The target is protein phosphatase ImpM from Gammaproteobacteria.

Target sequence: MHGDFIHRNLPTSFLTPWDEWLQLYIAGSREQIGDEWLNIYLTSPIWRFALSPGVIDQYHWGGIILPSVDQVGRYYPFSIAAQLSPGINPLEFMSSNTSWFECIEELALQTLDEQYQVDELIEKIDAIESGSQLSYQKSIQNIGTDSIQINMTTAEASSGTAYSCLLDSLLTTTHNSYSVWSTQGSELITPCLLATQGLPSIDKIPAMIDGQWADSGWAQPYRMI

Starting minibinder: MLSEEEREDERRRKEALEKNGRYIYIFARPIGNLANEGLSPDEYEEFLEMMKEFFEEQLERNPNDKQARYMYEFFKELLEEHKKRRAQ

Predicted structure:
Amino acid sequence: MHGDFIHRNLPTSFLTPWDEWLQLYIAGSREQIGDEWLNIYLTSPIWRFALSPGVIDQYHWGGIILPSVDQVGRYYPFSIAAQLSPGINPLEFMSSNTSWFECIEELALQTLDEQYQVDELIEKIDAIESGSQLSYQKSIQNIGTDSIQINMTTAEASSGTAYSCLLDSLLTTTHNSYSVWSTQGSELITPCLLATQGLPSIDKIPAMIDGQWADSGWAQPYRMI
Amino acid sequence: MLSEEEREDERRRKEALEKNGRYIYIFARPIGNLANEGLSPDEYEEFLEMMKEFFEEQLERNPNDKQARYMYEFFKELLEEHKKRRAQ
């Protein structure tokens, strides 16, 4: 039967803080949400994430959390986490790698459905083609200024990428470290995009499960129409 | 000062990042259990039926929802096992 403790290739610098945060995601949210938590958790969505340096360790991270149960009924959140290159913009990573996210979500579900062993999962993920070279380059000059200029050298530079670069610059300055999250949604949670300092704190996590954004202190300045 | 093992790990990461732009990790462990929710056998059966029906409705709306299909099959199987044990 499944339900074994699984980690592969994982360095201690990531494992310890990530495991601690997953305890808050499960046990902490259960404590705050109360009696409705069980069915709300079991219907909550897959979350995609990207982490700037300083959230977990000095590296950029990206991946998914898949809420699941094992074959004997234990809550079994399943994480795929990728250490990313130092030049990555977390916002651009989230928007430019939709196919990669879809692939790792499918492979994770197939592994939980016991079609693959965990080591086979790693091999299959490693076989996914990397994205193209980045269309931007980070600079360390002028960090912390109020006025930002981004050089647009060709027509191929999309305005969306430039806005992601602008936002990364501002979030790094204001938050020092931040995480970006997205989901295609669930019954209680409409498709959405989140940004927060560090990892979502214990008071912010319940909304990622029950969709009660205001109750958990999330600002909602926009709604896409 | 890095140990030899730590230098080998760092080299592997650098090679993977240069080749693929990514170095992949997997993590999962169990936290809690449905059986410890304090439900009577009747309450647990009703809960499993509710969850199975919930995901069945999700699949009727979107037959290609892979997460919903996984959850539907999970609760269907767990419900069948629960009923089987109660009949003994």

All structures and binding outcomes here are predicted by computation, not measured in a laboratory.

Q: What comes of changing the starting binder from R to G at position 29, in the loop between its two strands?

A: Predicted affinity falls sharply. R29 rests against target F5 and forms a salt bridge with target D19, whereas the glycine variant cannot be placed reliably. Losing the charge pair and loosening the backbone may both contribute. The starting design remains the baseline.

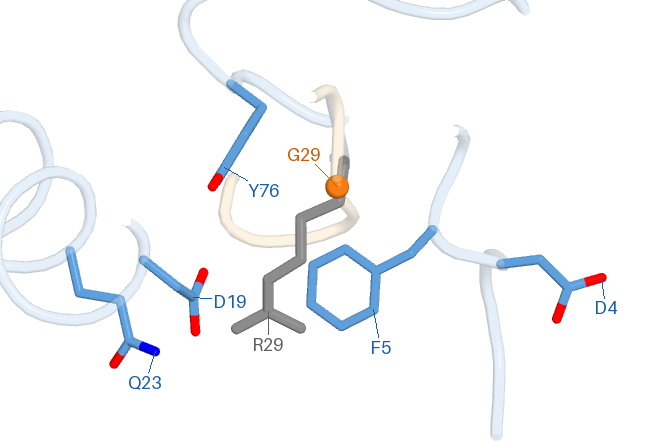
R to G at position 29 near target F5 and D19, with the old side chain gray, the new residue orange and target residues blue. Only one of the repeated predictions is pictured each time, with dashes for its possible hydrogen bonds; the description keeps to bonds found in a majority of the models.

Q: And next door, P to S at position 30?

A: This variant ranks far worse, so proline stays. P30 lies against target R74 and Y76; with serine, no dependable binding geometry emerges. Proline's rigid ring probably shapes the loop to fit.

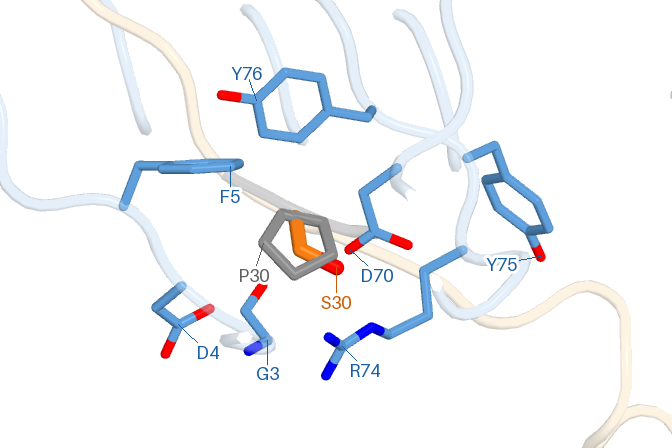
P to S at position 30, beside target R74 and Y76.

Q: How does F to R at position 54, in the second helix, fare?

A: Predicted affinity rises greatly, making this the new baseline. Phenylalanine contacts target T43 and E187. Arginine still lies against E187, but adds a salt bridge to it and a hydrogen bond to target N39. A positive hydrogen-bond donor appears to suit this polar patch better than a nonpolar ring.

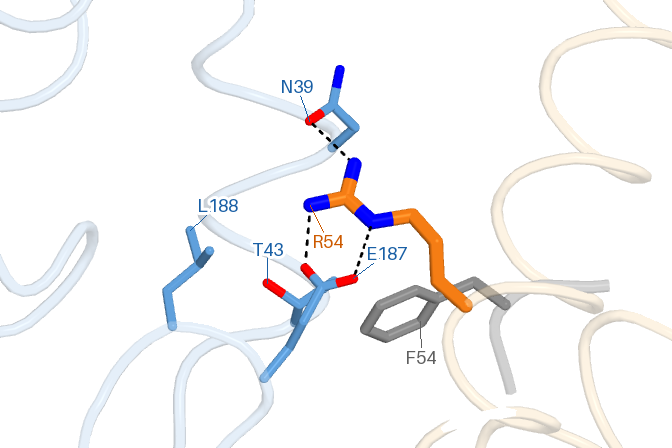
F to R at position 54, with target N39, T43 and E187.

Q: What about I to V at position 31, on the second strand?

A: It ranks better, and V31 joins R54 in the baseline. Valine gives up contact with target Y76 but keeps target I26, Y75 and P77, including the backbone hydrogen bond to Y75. Both side chains suit strands, and the smaller may fit more comfortably, though the contacts do not clearly explain the gain.

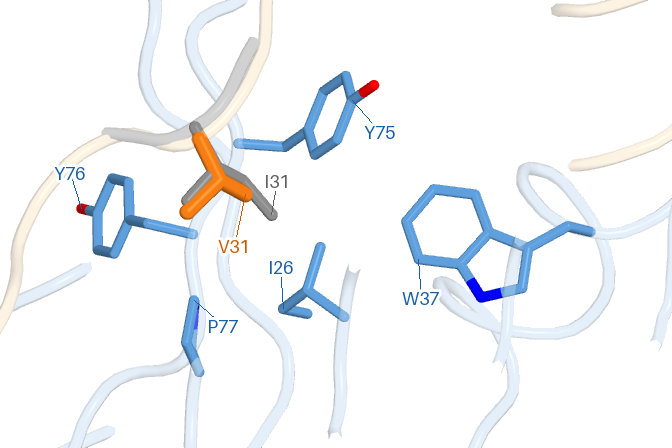
I to V at position 31, among target I26, Y75, Y76 and P77.

Q: What follows from F to N at position 27, on the first strand?

A: Predicted affinity holds about level, and the baseline keeps F27. The ring touches target I6, L15, D19 and L22. Asparagine loses that packing but hydrogen-bonds to D19 and preserves the backbone pairing with target S79. The new polar bond may offset the loss.

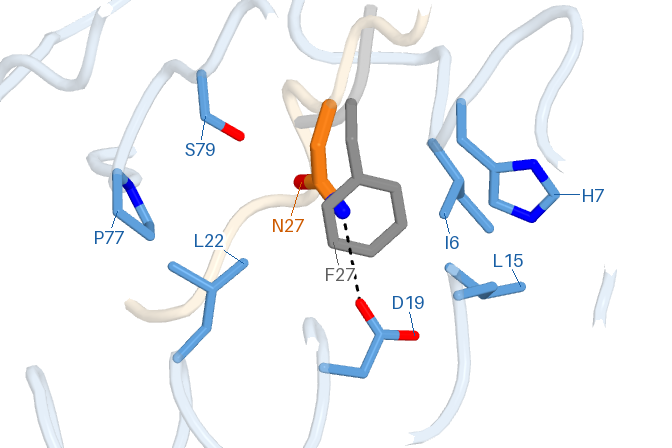
F to N at position 27, near target L15, D19 and L22.

Q: How does L to N at position 34, just past the second strand, compare?

A: By the model, it is less likely to bind, so L34 stays. Leucine nestles against target L38, G73 and Y75, while asparagine touches G73 and R74. The backbone bond to G73 shifts to binder A35, and links from binder G32 to target Y75 and binder E37 to target R30 disappear. Leucine's nonpolar packing seems to anchor this stretch.

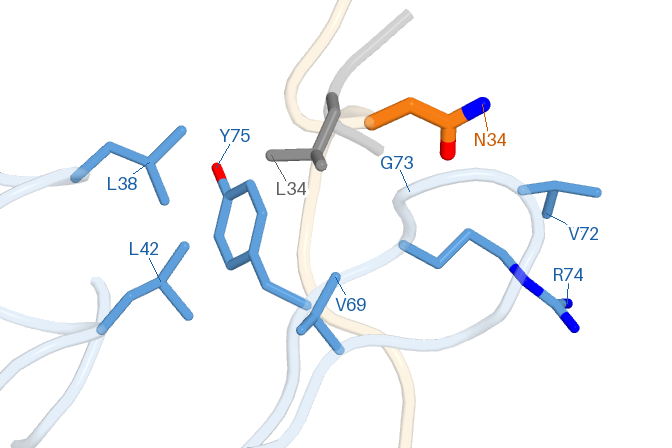
L to N at position 34, with target L38, G73, R74 and Y75.

Q: What if the first strand takes two mutations, Y to L at position 23 and Y to L at position 25?

A: The pair ranks about the same and is not carried forward. Both leucines keep their backbone bonds, to target Q83 and A81 respectively, and touch more of the target, including N9. However, binder G21 loses its hydrogen bonds to target S85, so gains and losses may cancel.

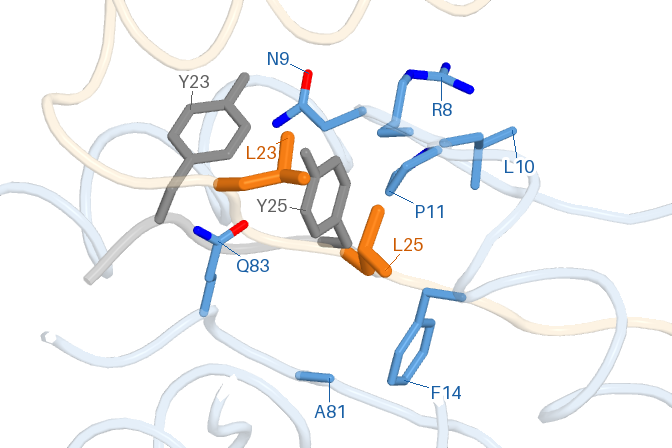
Y to L at positions 23 and 25, near target N9, P11, A81 and Q83.

Q: Where does F to K at position 74, in the third helix, leave the design?

A: It is about as likely to bind, by the model, and the baseline stands. Phenylalanine sits on target V69 and D70, whereas lysine only grazes target V69, Q71, L112 and D113. The ring's packing apparently contributes little.

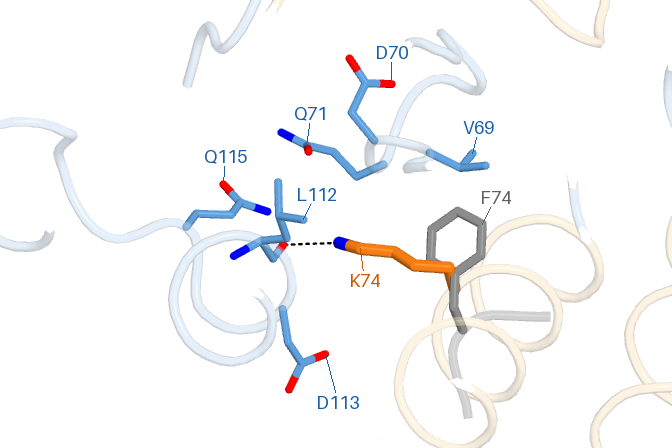
F to K at position 74, beside target V69, D70 and D113.

Q: In the first helix, what does E to G at position 6 do?

A: Predicted affinity scarcely moves, and E6 is retained. Glutamate touches target N9 while glycine has no lasting contact, suggesting that this interaction is dispensable.

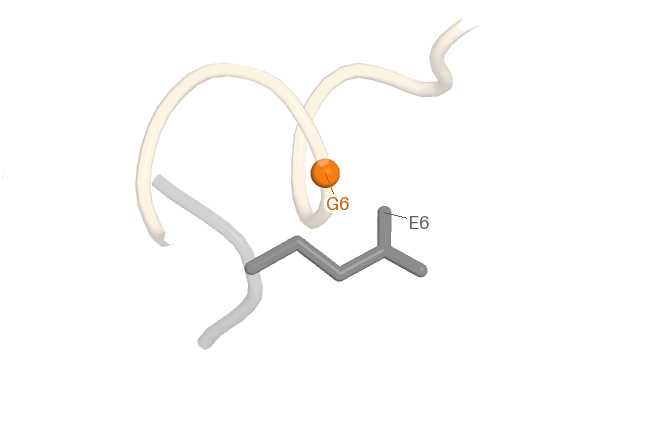
E to G at position 6, with the old binder overlaid on the new pose and no target residue near enough to draw.

Q: And its neighbor, E to I at position 5?

A: The ranking is much the same, leaving the baseline in place. Glutamate only brushes target N9, and isoleucine finds no steady partner, so there seems little to lose or gain.

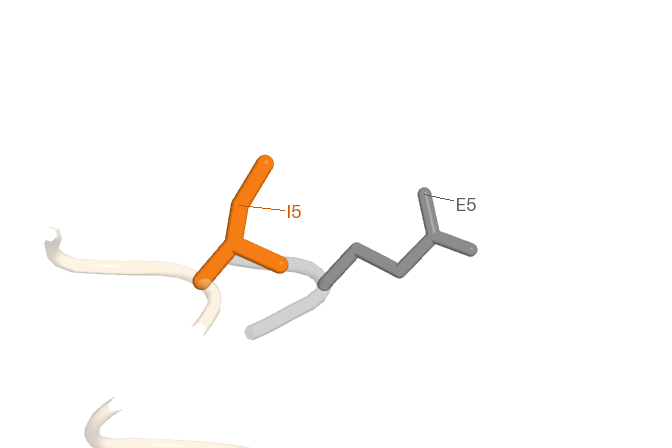
E to I at position 5, with the old binder laid over the new pose and no target residue close by.

Q: What is the effect of D to N at position 9 in the same helix?

A: Predicted affinity is essentially unchanged, so the binder keeps D9. Aspartate hydrogen-bonds to target N9, which the neutral asparagine hardly reaches. That bond appears to matter little.

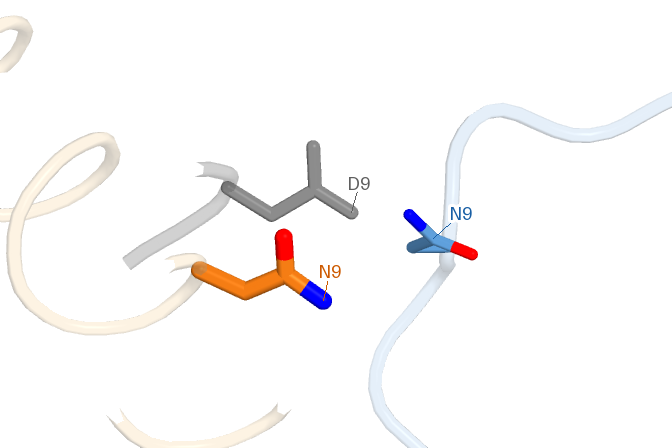
D to N at binder position 9 near target N9, with the old binder overlaid on the new pose.

Q: How does a trial of L to H at position 34 turn out?

A: It ranks worse and is set aside. Histidine contacts target V72, G73 and R74, abandoning leucine's packing against target L38 and Y75. Binder V31 and G32 also lose their backbone bonds to Y75. As with asparagine, a more polar side chain seems to unseat this loop and the adjoining strand.

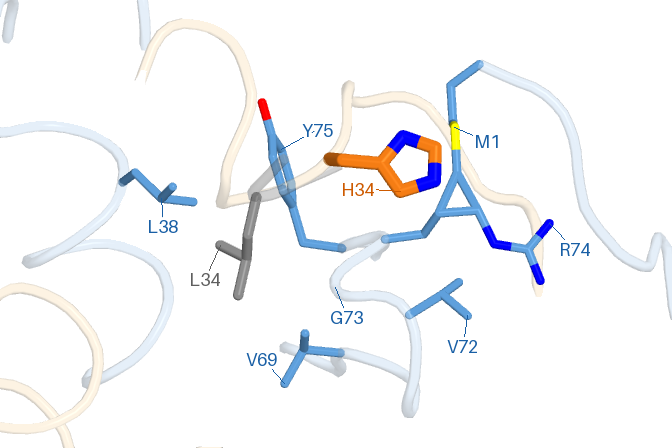
L to H at position 34, among target L38, V72, R74 and Y75.

Q: What happens when I to T at position 24, on the first strand, comes with K to R at position 66, in the third helix?

A: Predicted affinity rises, and both enter the baseline. T24 retains isoleucine's contacts with target A82 and I125 and adds a backbone hydrogen bond to target R8. R66 keeps lysine's salt bridge to target E106 and also presses against that residue. Elsewhere, binder R29 gains a salt bridge with target D4. The added polar bonds may help, but neither mutation can be credited alone.

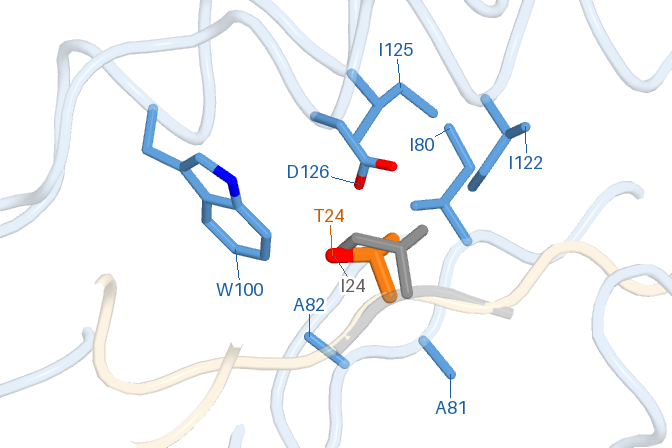
I to T at position 24, beside target A82 and I125.

Q: What about E to D at position 37, in the loop before the second helix?

A: The variant ranks about level with the baseline, which keeps E37. Glutamate forms a salt bridge with target R30, hydrogen-bonds to target Y75 and touches target L38. The shorter aspartate sustains none of these, so they may be dispensable or offset by new contacts, such as binder L34 with target V69.

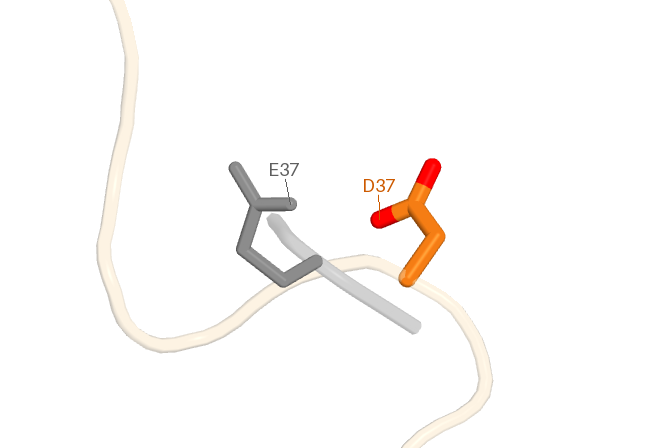
E to D at position 37, with the old binder superimposed on the new pose and no target residue within drawing range.

Q: How does the first strand respond to F to L at position 27?

A: Binding becomes less likely, by the model, and F27 stays. Leucine keeps target L15 and the backbone bond to target S79 and gains target F5, but loses target I6, L10, D19 and L22. It may fall short because it offers neither the ring's broad packing nor the bond to D19 that asparagine makes on an earlier baseline.

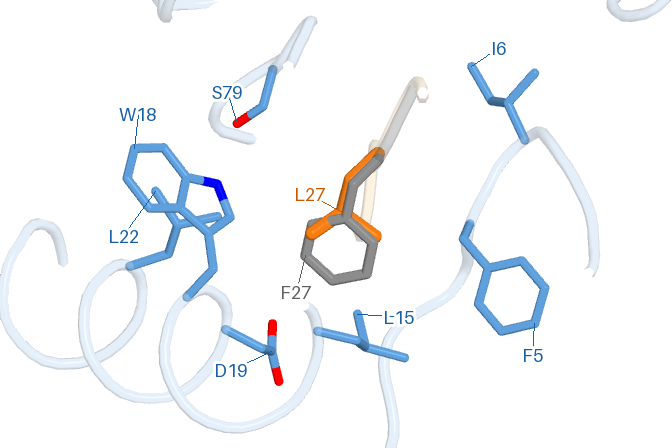
F to L at position 27, with target F5, L15, D19 and L22.

The best design overall ranks far better than the start. It carries I to T at position 24, I to V at position 31, F to R at position 54 and K to R at position 66.

Final sequence: MLSEEEREDERRRKEALEKNGRYTYIFARPVGNLANEGLSPDEYEEFLEMMKERFEEQLERNPNDRQARYMYEFFKELLEEHKKRRAQ

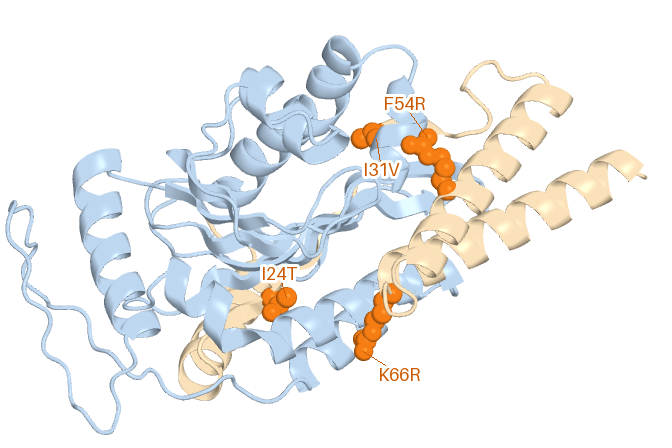
The whole final complex, with the target pale blue, the binder pale orange and side chains that differ from the start as orange spheres.

Q: What does this target want from a binder?

A: The predictions favor two binder strands that pair with the target's backbone, joined by a loop with arginine at 29, facing acidic target D4 and D19, and proline at 30. They prefer compact valine at binder position 31 and nonpolar leucine at 34, against target L38 and Y75. The largest predicted gain comes from arginine at 54, engaging target N39 and E187. Threonine at 24 and arginine at 66 are favored as a pair, while position 27 accepts either phenylalanine's ring or asparagine's hydrogen bond.

The mutations tried at binder positions 5, 6, 9, 37 and 74, and at 23 and 25 together, make little predicted difference. The model argues against leucine at 27, asparagine or histidine at 34 and, most strongly, glycine at 29 or serine at 30.